Designing a minibinder against a LysR family transcriptional regulator

Our target is a LysR family transcriptional regulator from Gammaproteobacteria.

Target sequence: MMNEPWQRLPALSLKQLQYFVTLAQLRHFTDTASRLAISQPALSSALRQIETVLGGKLVNRTAATVTLTELGAAILPHAQRILSVAQAAFSDMQQIVEAGGDGTVRIL

Starting binder: DISLKELKNELENTFYFIVDQALDDITKTIRAARAAADDDDFGLGEAVLETFESKVDKLEKGYKEMIEILKDYAS

This is the structural model for those sequences.
Amino acid sequence: MMNEPWQRLPALSLKQLQYFVTLAQLRHFTDTASRLAISQPALSSALRQIETVLGGKLVNRTAATVTLTELGAAILPHAQRILSVAQAAFSDMQQIVEAGGDGTVRIL
Amino acid sequence: DISLKELKNELENTFYFIVDQALDDITKTIRAARAAADDDDFGLGEAVLETFESKVDKLEKGYKEMIEILKDYAS
Repeated sequence: MMNEPWQRLPALSLKQLQYFVTLAQLRHFTDTASRLAISQPALSSALRQIETVLGGKLVNRTAATVTLTELGAAILPHAQRILSVAQAAFSDMQQIVEAGGDGTVRIL
Repeated sequence: DISLKELKNELENTFYFIVDQALDDITKTIRAARAAADDDDFGLGEAVLETFESKVDKLEKGYKEMIEILKDYAS
């Protein structure tokens, strides 16, 4: 029904979760954008998309450093776990290929 | 008859697709919870949190199964 690209509603994505989790770790927008190699507007946009899905703000920007709202604190462990599983899956599969071939090319 | 690298690529693609589906399901659950609540601005109610946990558990099990497939193929 809403399959046109310009009509897609915001949805949670790994990219959005990565940006939020990294911001929660570094507690500074500038440092987070630099670490992720993105602009601050791109970081802010990704956070707003999650906030639109959730119906509330994830962070407070009025302190000397970024802090989490109650909503941000509630979702953080789940976002961390999703990212951890995804990162582990990619890393472990890569390692098995590198190790499972025993460094040996199978030649016919 | 595919290489170990090709099998890894197929499993990664499948896993990424399953992650996207899990995130879409979580999004739908959040939207349903918000539509049912009048003013829940904080709204990670019990159903949403249970959906998060359930989907993450399934992702973790799926990834571990894919690891076993890849290990068995690599022998």

All structures and effects described here come from computation, and none has been measured in an experiment.

We begin with the binder mutations p.Leu44Tyr, p.Leu49Ile and p.Ala74Val, which together are predicted to weaken binding greatly. In the binder's loop, Leu44 rests against the target's Leu71, Ala74 and Ile75. Tyrosine leaves this nonpolar patch, perhaps for lack of room, and hydrogen-bonds to the backbone of target Leu54. In the binder's second helix, Ile49 keeps contact with target His78, while Val74 loses a backbone hydrogen bond to target Arg106. The starting design remains the running best.

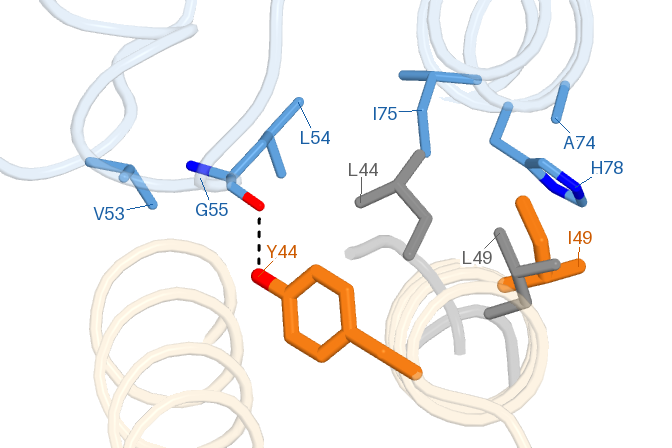
Mutations p.Leu44Tyr and p.Leu49Ile near target Leu54, Ala74, Ile75 and His78, with the old binder overlaid on the new pose, old side chains gray, new ones orange and target residues blue. Dashes in these pictures mark polar contacts in a single prediction; the text goes by what most predictions agree on, which may be fewer bonds.

Next come p.Leu4Asn, p.Asp24Pro and p.Arg34Thr, expected to reduce affinity sharply. This mutant cannot be placed reliably on the target, so we reason from the old contacts. Binder Leu4 covers target Val97, and binder Arg34 hydrogen-bonds to the target backbone at Thr52 and Val53. Both interactions are at risk, and proline may also distort the first helix.

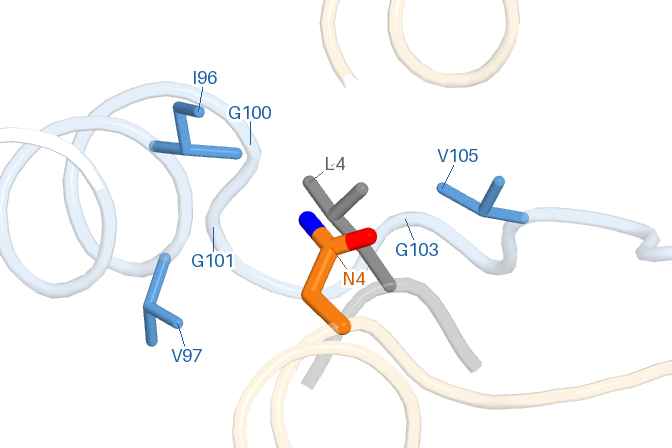
Mutation p.Leu4Asn, with target Ile96, Val97 and Gly100.

Combining p.Lys8Tyr, p.Phe15Arg and p.Phe42Leu is predicted to weaken binding severely, and leaves no trustworthy model of the complex. In the running best, Lys8 lies along target Met93 and Val97 and hydrogen-bonds to Gln94, while binder Phe15 covers target Ala86 and Ala89. Burying a charge against those alanines is one plausible cost.

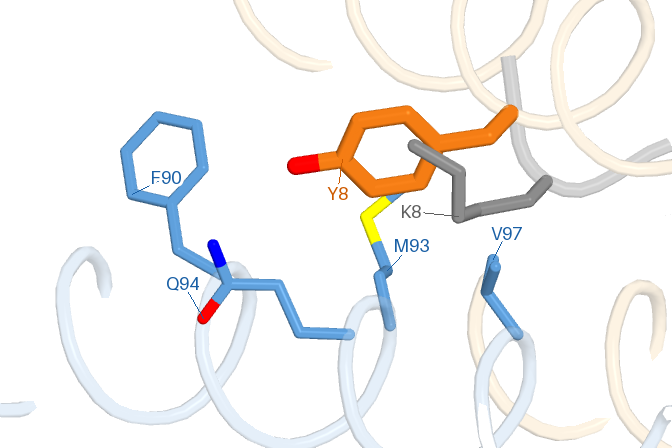
Mutation p.Lys8Tyr beside target Phe90, Met93, Gln94 and Val97.

With p.Phe17Asp, p.Leu49Asn and p.Val56Ile, predicted affinity stays about the same. Binder Asn49 replaces a nonpolar contact with a hydrogen bond to target His78, and the larger Ile56 reaches that histidine too. Elsewhere, binder Thr27 loses its hydrogen bond to the backbone of target Leu12, so gains and losses may cancel. We keep none of these mutations.

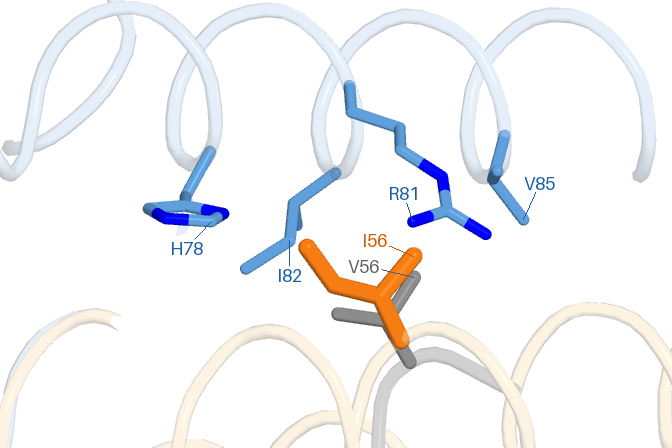
Mutation p.Val56Ile among target His78, Arg81, Ile82 and Val85.

Now take p.Phe15Val, p.Phe42His and p.Tyr63Val, expected to leave binding essentially unchanged. Binder Val15 meets target Phe90 instead of the two alanines. Binder Val63 touches target Val85 and gives up tyrosine's hydrogen bond to Asp92. Smaller nonpolar side chains appear to be tolerated at both sites, but we stay with the starting design.

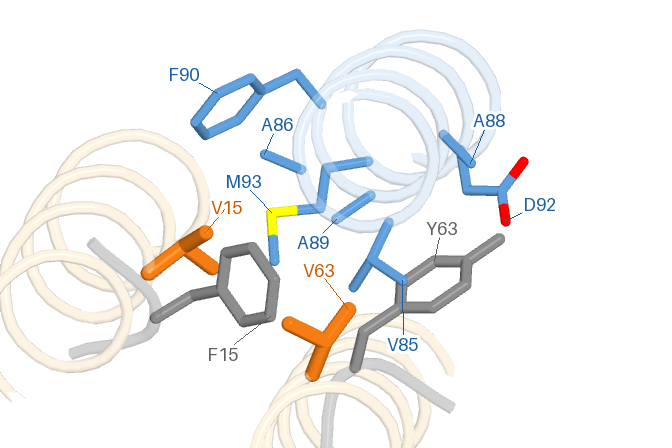
Mutations p.Tyr63Val and p.Phe15Val, with target Val85, Ala86, Ala89, Phe90 and Asp92.

The mutant carrying p.Arg34Met, p.Asp41His and p.Phe52Trp is predicted to strengthen binding. Binder Met34 settles against target Leu71, a natural partner for a flexible nonpolar chain, while binder Arg31 takes over the hydrogen bonds to the target backbone at Thr52 and Val53. Binder Trp52 retains target Ile75 and His78 and exchanges Ile82 for Ala79. Binder His41 makes no lasting contact, though it removes a negative charge from the loop. We cannot separate these contributions, and all three mutations enter the new running best.

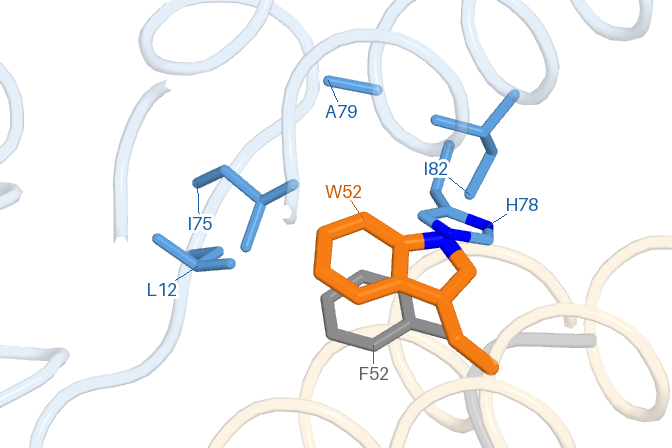
Mutation p.Phe52Trp near target Ile75, His78, Ala79 and Ile82.

On that background, p.Phe17Asp, p.Trp52Ile and p.Lys71Arg are expected to enhance affinity. Binder Ile52 keeps only target His78, binder Arg71 lies against target Ile96 just as lysine does, and binder Asp17 has no steady partner. Binder Phe15 gains target Val85, but other contacts disappear, so the contacts do not readily explain the improvement. This mutant becomes the running best.

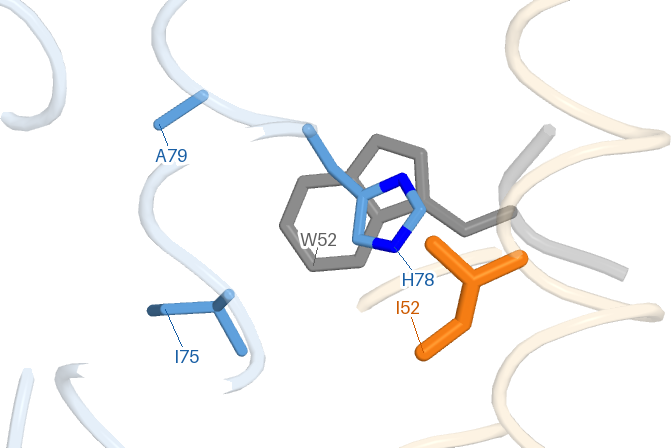
Mutation p.Trp52Ile, with target Ile75, His78 and Ala79.

Adding p.Arg31Tyr, p.Ile67Met and p.Tyr73Ile is predicted to weaken binding greatly, and the binder's placement becomes uncertain. Tyrosine may be unable to reproduce the hydrogen bonds from binder Arg31 to the target backbone. Methionine might also fit less well than binder Ile67 against target Asp92, Met93 and Ile96.

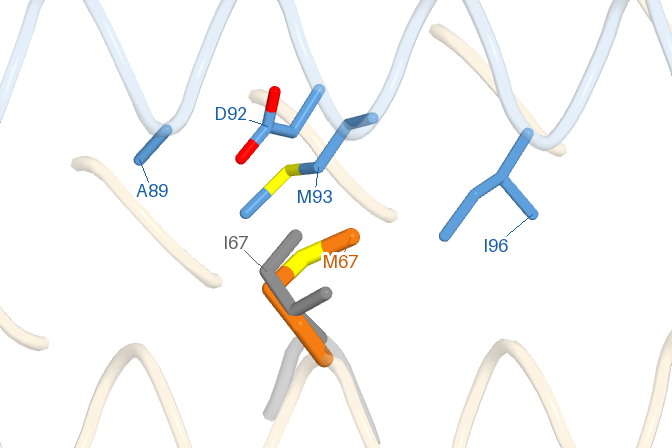
Mutation p.Ile67Met beside target Ala89, Asp92, Met93 and Ile96.

For p.Val19Ile, p.Glu53Ala and p.Ile67Val, we see little change in predicted affinity. Binder Ile19 still touches target Leu14, and binder position 53 only grazes the target with either residue. Binder Val67 loses target Ile96 but holds Asp92 and Met93. These modest changes seem to be tolerated, and the running best stands.

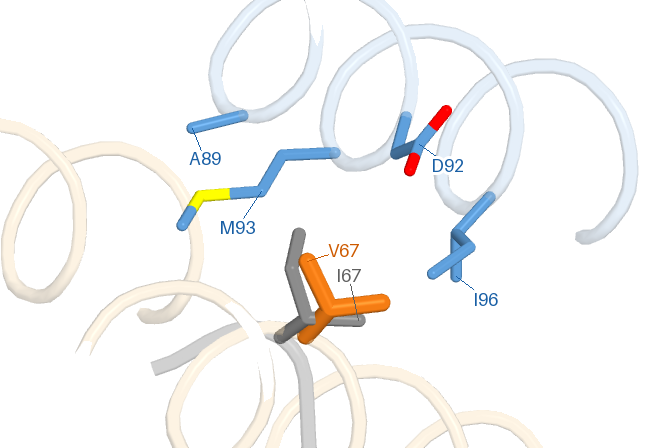
Mutation p.Ile67Val, with target Ala89, Asp92, Met93 and Ile96.

We turn to p.Arg31Gln, p.Met34Leu and p.His41Thr, expected to leave affinity roughly where it is. Binder Gln31 preserves the hydrogen bond to the backbone of target Val53 and adds contact with Leu54, while binder position 34 shifts from target Leu71 to Gly55. Glutamine's amide can apparently do part of arginine's job without its charge. Nothing is carried forward.

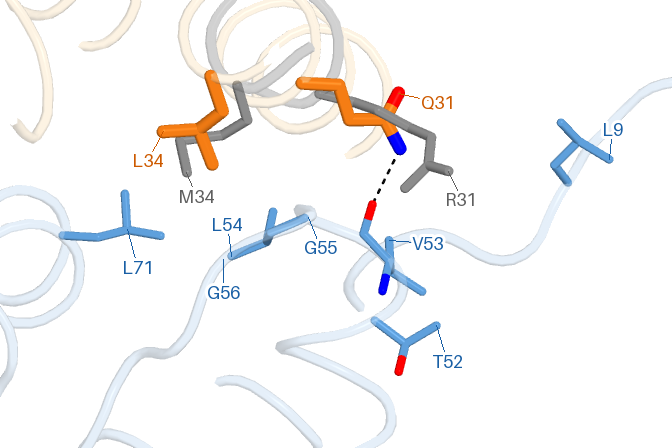
Mutations p.Arg31Gln and p.Met34Leu near target Thr52, Val53, Leu54, Gly55 and Leu71.

Together, p.Asp1Pro, p.Phe15Asp and p.Phe42Met are expected to reduce affinity drastically. No dependable bound structure emerges. In the running best, Phe15 spans target Val85, Ala86, Ala89 and Phe90, a nonpolar surface that offers a carboxylate no partner. Recall that arginine here also accompanies a large predicted loss, whereas valine does not, which suggests that charge is unwelcome. Replacing binder Phe42, which now rests against target Glu70, Leu71 and Ala74, may add to the cost.

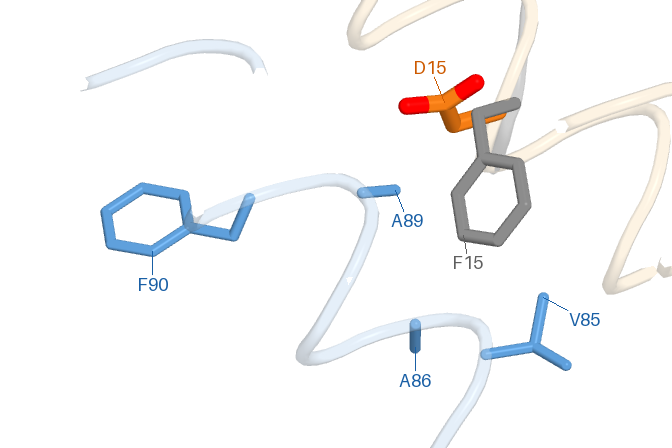
Mutation p.Phe15Asp among target Val85, Ala86, Ala89 and Phe90.

The mutant with p.Asp24Tyr, p.Asp57Gln and p.Arg71His is predicted to bind about as well as the running best, and is not retained. Binder Tyr24 gains contact with target Leu9 and Ala11, binder Gln57 gives up a salt bridge to target Arg81, and binder His71 stays against target Ile96. Either the new contacts offset the lost bridge, or neither matters much.

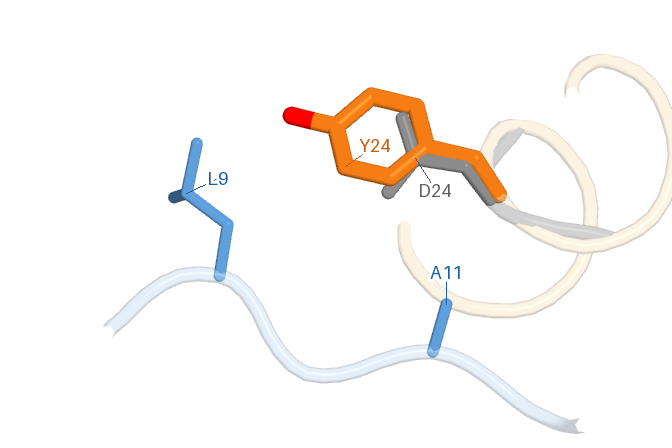
Mutation p.Asp24Tyr beside target Leu9 and Ala11.

Consider p.His41Asp, p.Ile52Phe and p.Arg71Lys, which are predicted to weaken binding substantially. Each restores a starting residue. Binder Asp41 sits close to target Glu70, where the like charges probably repel. Binder Phe52 adds target Ile75 and Ile82, yet binder Phe15 and Tyr63 both lose target Val85, so the ring may shift how the helices sit. Binder Lys71 still reaches target Ile96.

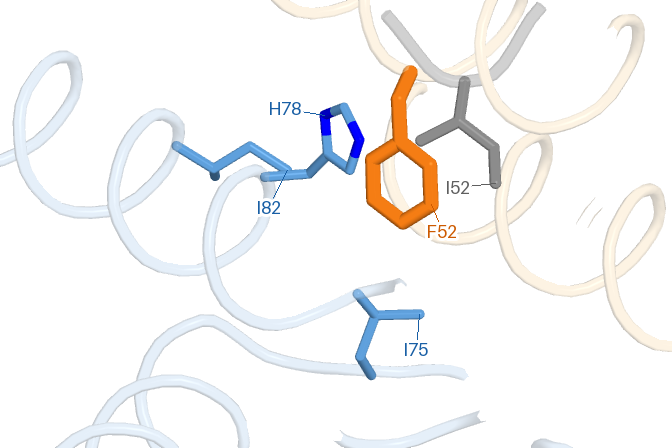
Mutation p.Ile52Phe, with target Ile75, His78 and Ile82.

Introducing p.Lys5Arg, p.Glu60Asp and p.Tyr73Ile is expected to reduce affinity. The mutated sites offer no clear reason: binder Asp60 keeps the salt bridge to target Arg81 and the contact with Val85, binder Ile73 gains target Val105, and binder Arg5 merely brushes the surface. The cost may lie elsewhere, as binder Leu11 loses target Met93 and binder Phe42 loses target Glu70 and Ala74.

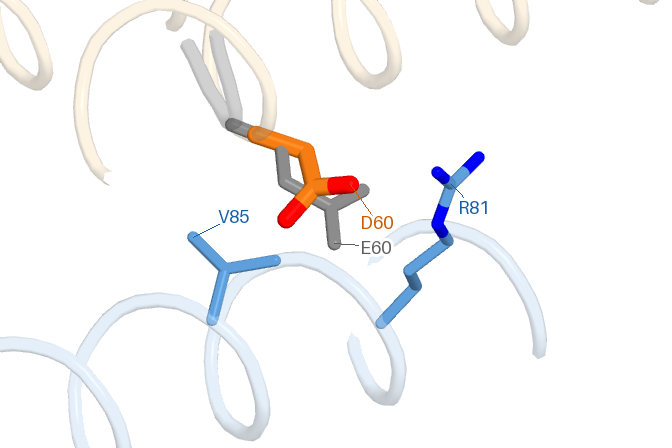
Mutation p.Glu60Asp near target Arg81 and Val85.

With p.Leu23Met, p.Phe42Arg and p.Ile52Phe, binding is predicted to weaken greatly. Binder Met23 trades target Ser13 for Leu17, and binder Arg42 holds none of the ring's contacts around target Leu71. Losing that loop anchor is a plausible cause. Binder Phe52 again touches more of the target than isoleucine does, a reminder that added contacts need not make a better design.

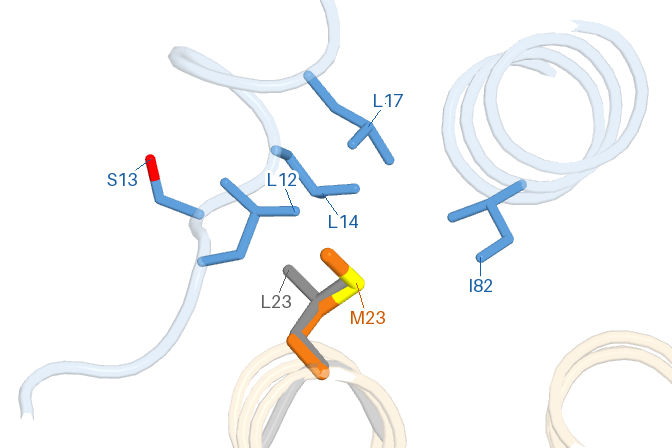
Mutation p.Leu23Met among target Leu12, Ser13, Leu17 and Ile82.

The combination p.Leu23Thr, p.Asp57Trp and p.Arg71Ile is expected to reduce affinity. Binder Thr23 hydrogen-bonds to the backbone of target Leu12 but no longer reaches Ser13 or Ile82. Binder Trp57 loses the bridge to target Arg81, while binder Ile71 keeps target Ile96. Since the Gln57 mutant tolerates losing that bridge, the shorter reach at position 23 is a reasonable suspect, though it is not tested alone.

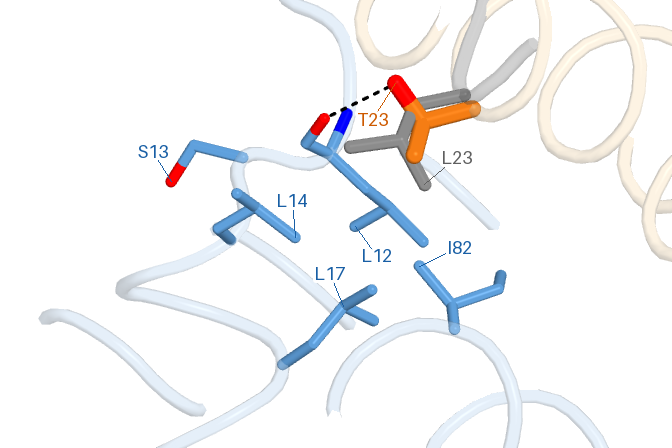
Mutation p.Leu23Thr, with target Leu12, Ser13, Leu14 and Ile82.

Now take p.Ile30Lys, p.Phe42Tyr and p.Leu70Met, predicted to weaken binding severely. The complex cannot be modelled with confidence. In the running best, Ile30 lies against target Leu54, so lysine would bring a charge to a nonpolar contact. The other mutations are chemically milder, but could disturb the fit at target Leu71 and at Met93 and Ile96.

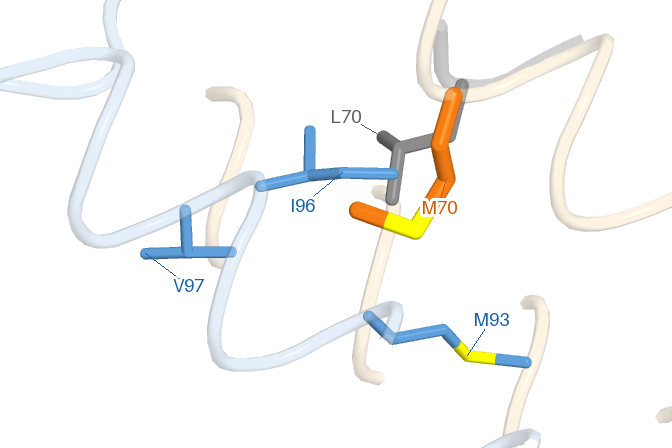
Mutation p.Leu70Met beside target Met93, Ile96 and Val97.

The best design overall therefore carries p.Phe17Asp, p.Arg34Met, p.Asp41His, p.Phe52Ile and p.Lys71Arg relative to the start. It is predicted to bind far more strongly than the starting binder, through a confidently modelled interface.

Final binder: DISLKELKNELENTFYDIVDQALDDITKTIRAAMAAADDDHFGLGEAVLETIESKVDKLEKGYKEMIEILRDYAS

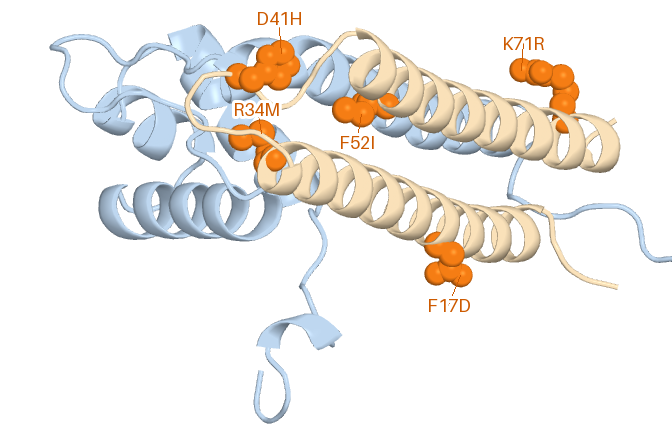
The whole final complex, with the target pale blue, the binder pale orange and side chains that differ from the start as orange spheres.

So what does this target want? The predictions favor a long nonpolar face across both binder helices. Binder Leu4, Leu11, Met66, Ile67 and Leu70 cover the target's Met93, Ile96 and Val97, while binder Phe15 and Tyr63 cover the stretch from target Val85 to Phe90, with valine apparently tolerated at binder positions 15, 63 and 67. Further along, binder Leu23 meets target Leu12 and Ile82, binder Ile30 meets target Leu54, and binder Met34 and Phe42 gather around target Leu71. Isoleucine at binder position 52 seems sufficient against target His78.

Around that face, the predictions favor a flexible hydrogen-bond donor at binder position 31, directed at the target backbone near Val53, and the best design keeps acidic residues at 57 and 60 opposite target Arg81. They argue against charges at binder positions 15, 30 and 42, an acid at 41 near target Glu70, and proline within the first helix. Because the mutations always come in groups, each of these preferences remains an inference.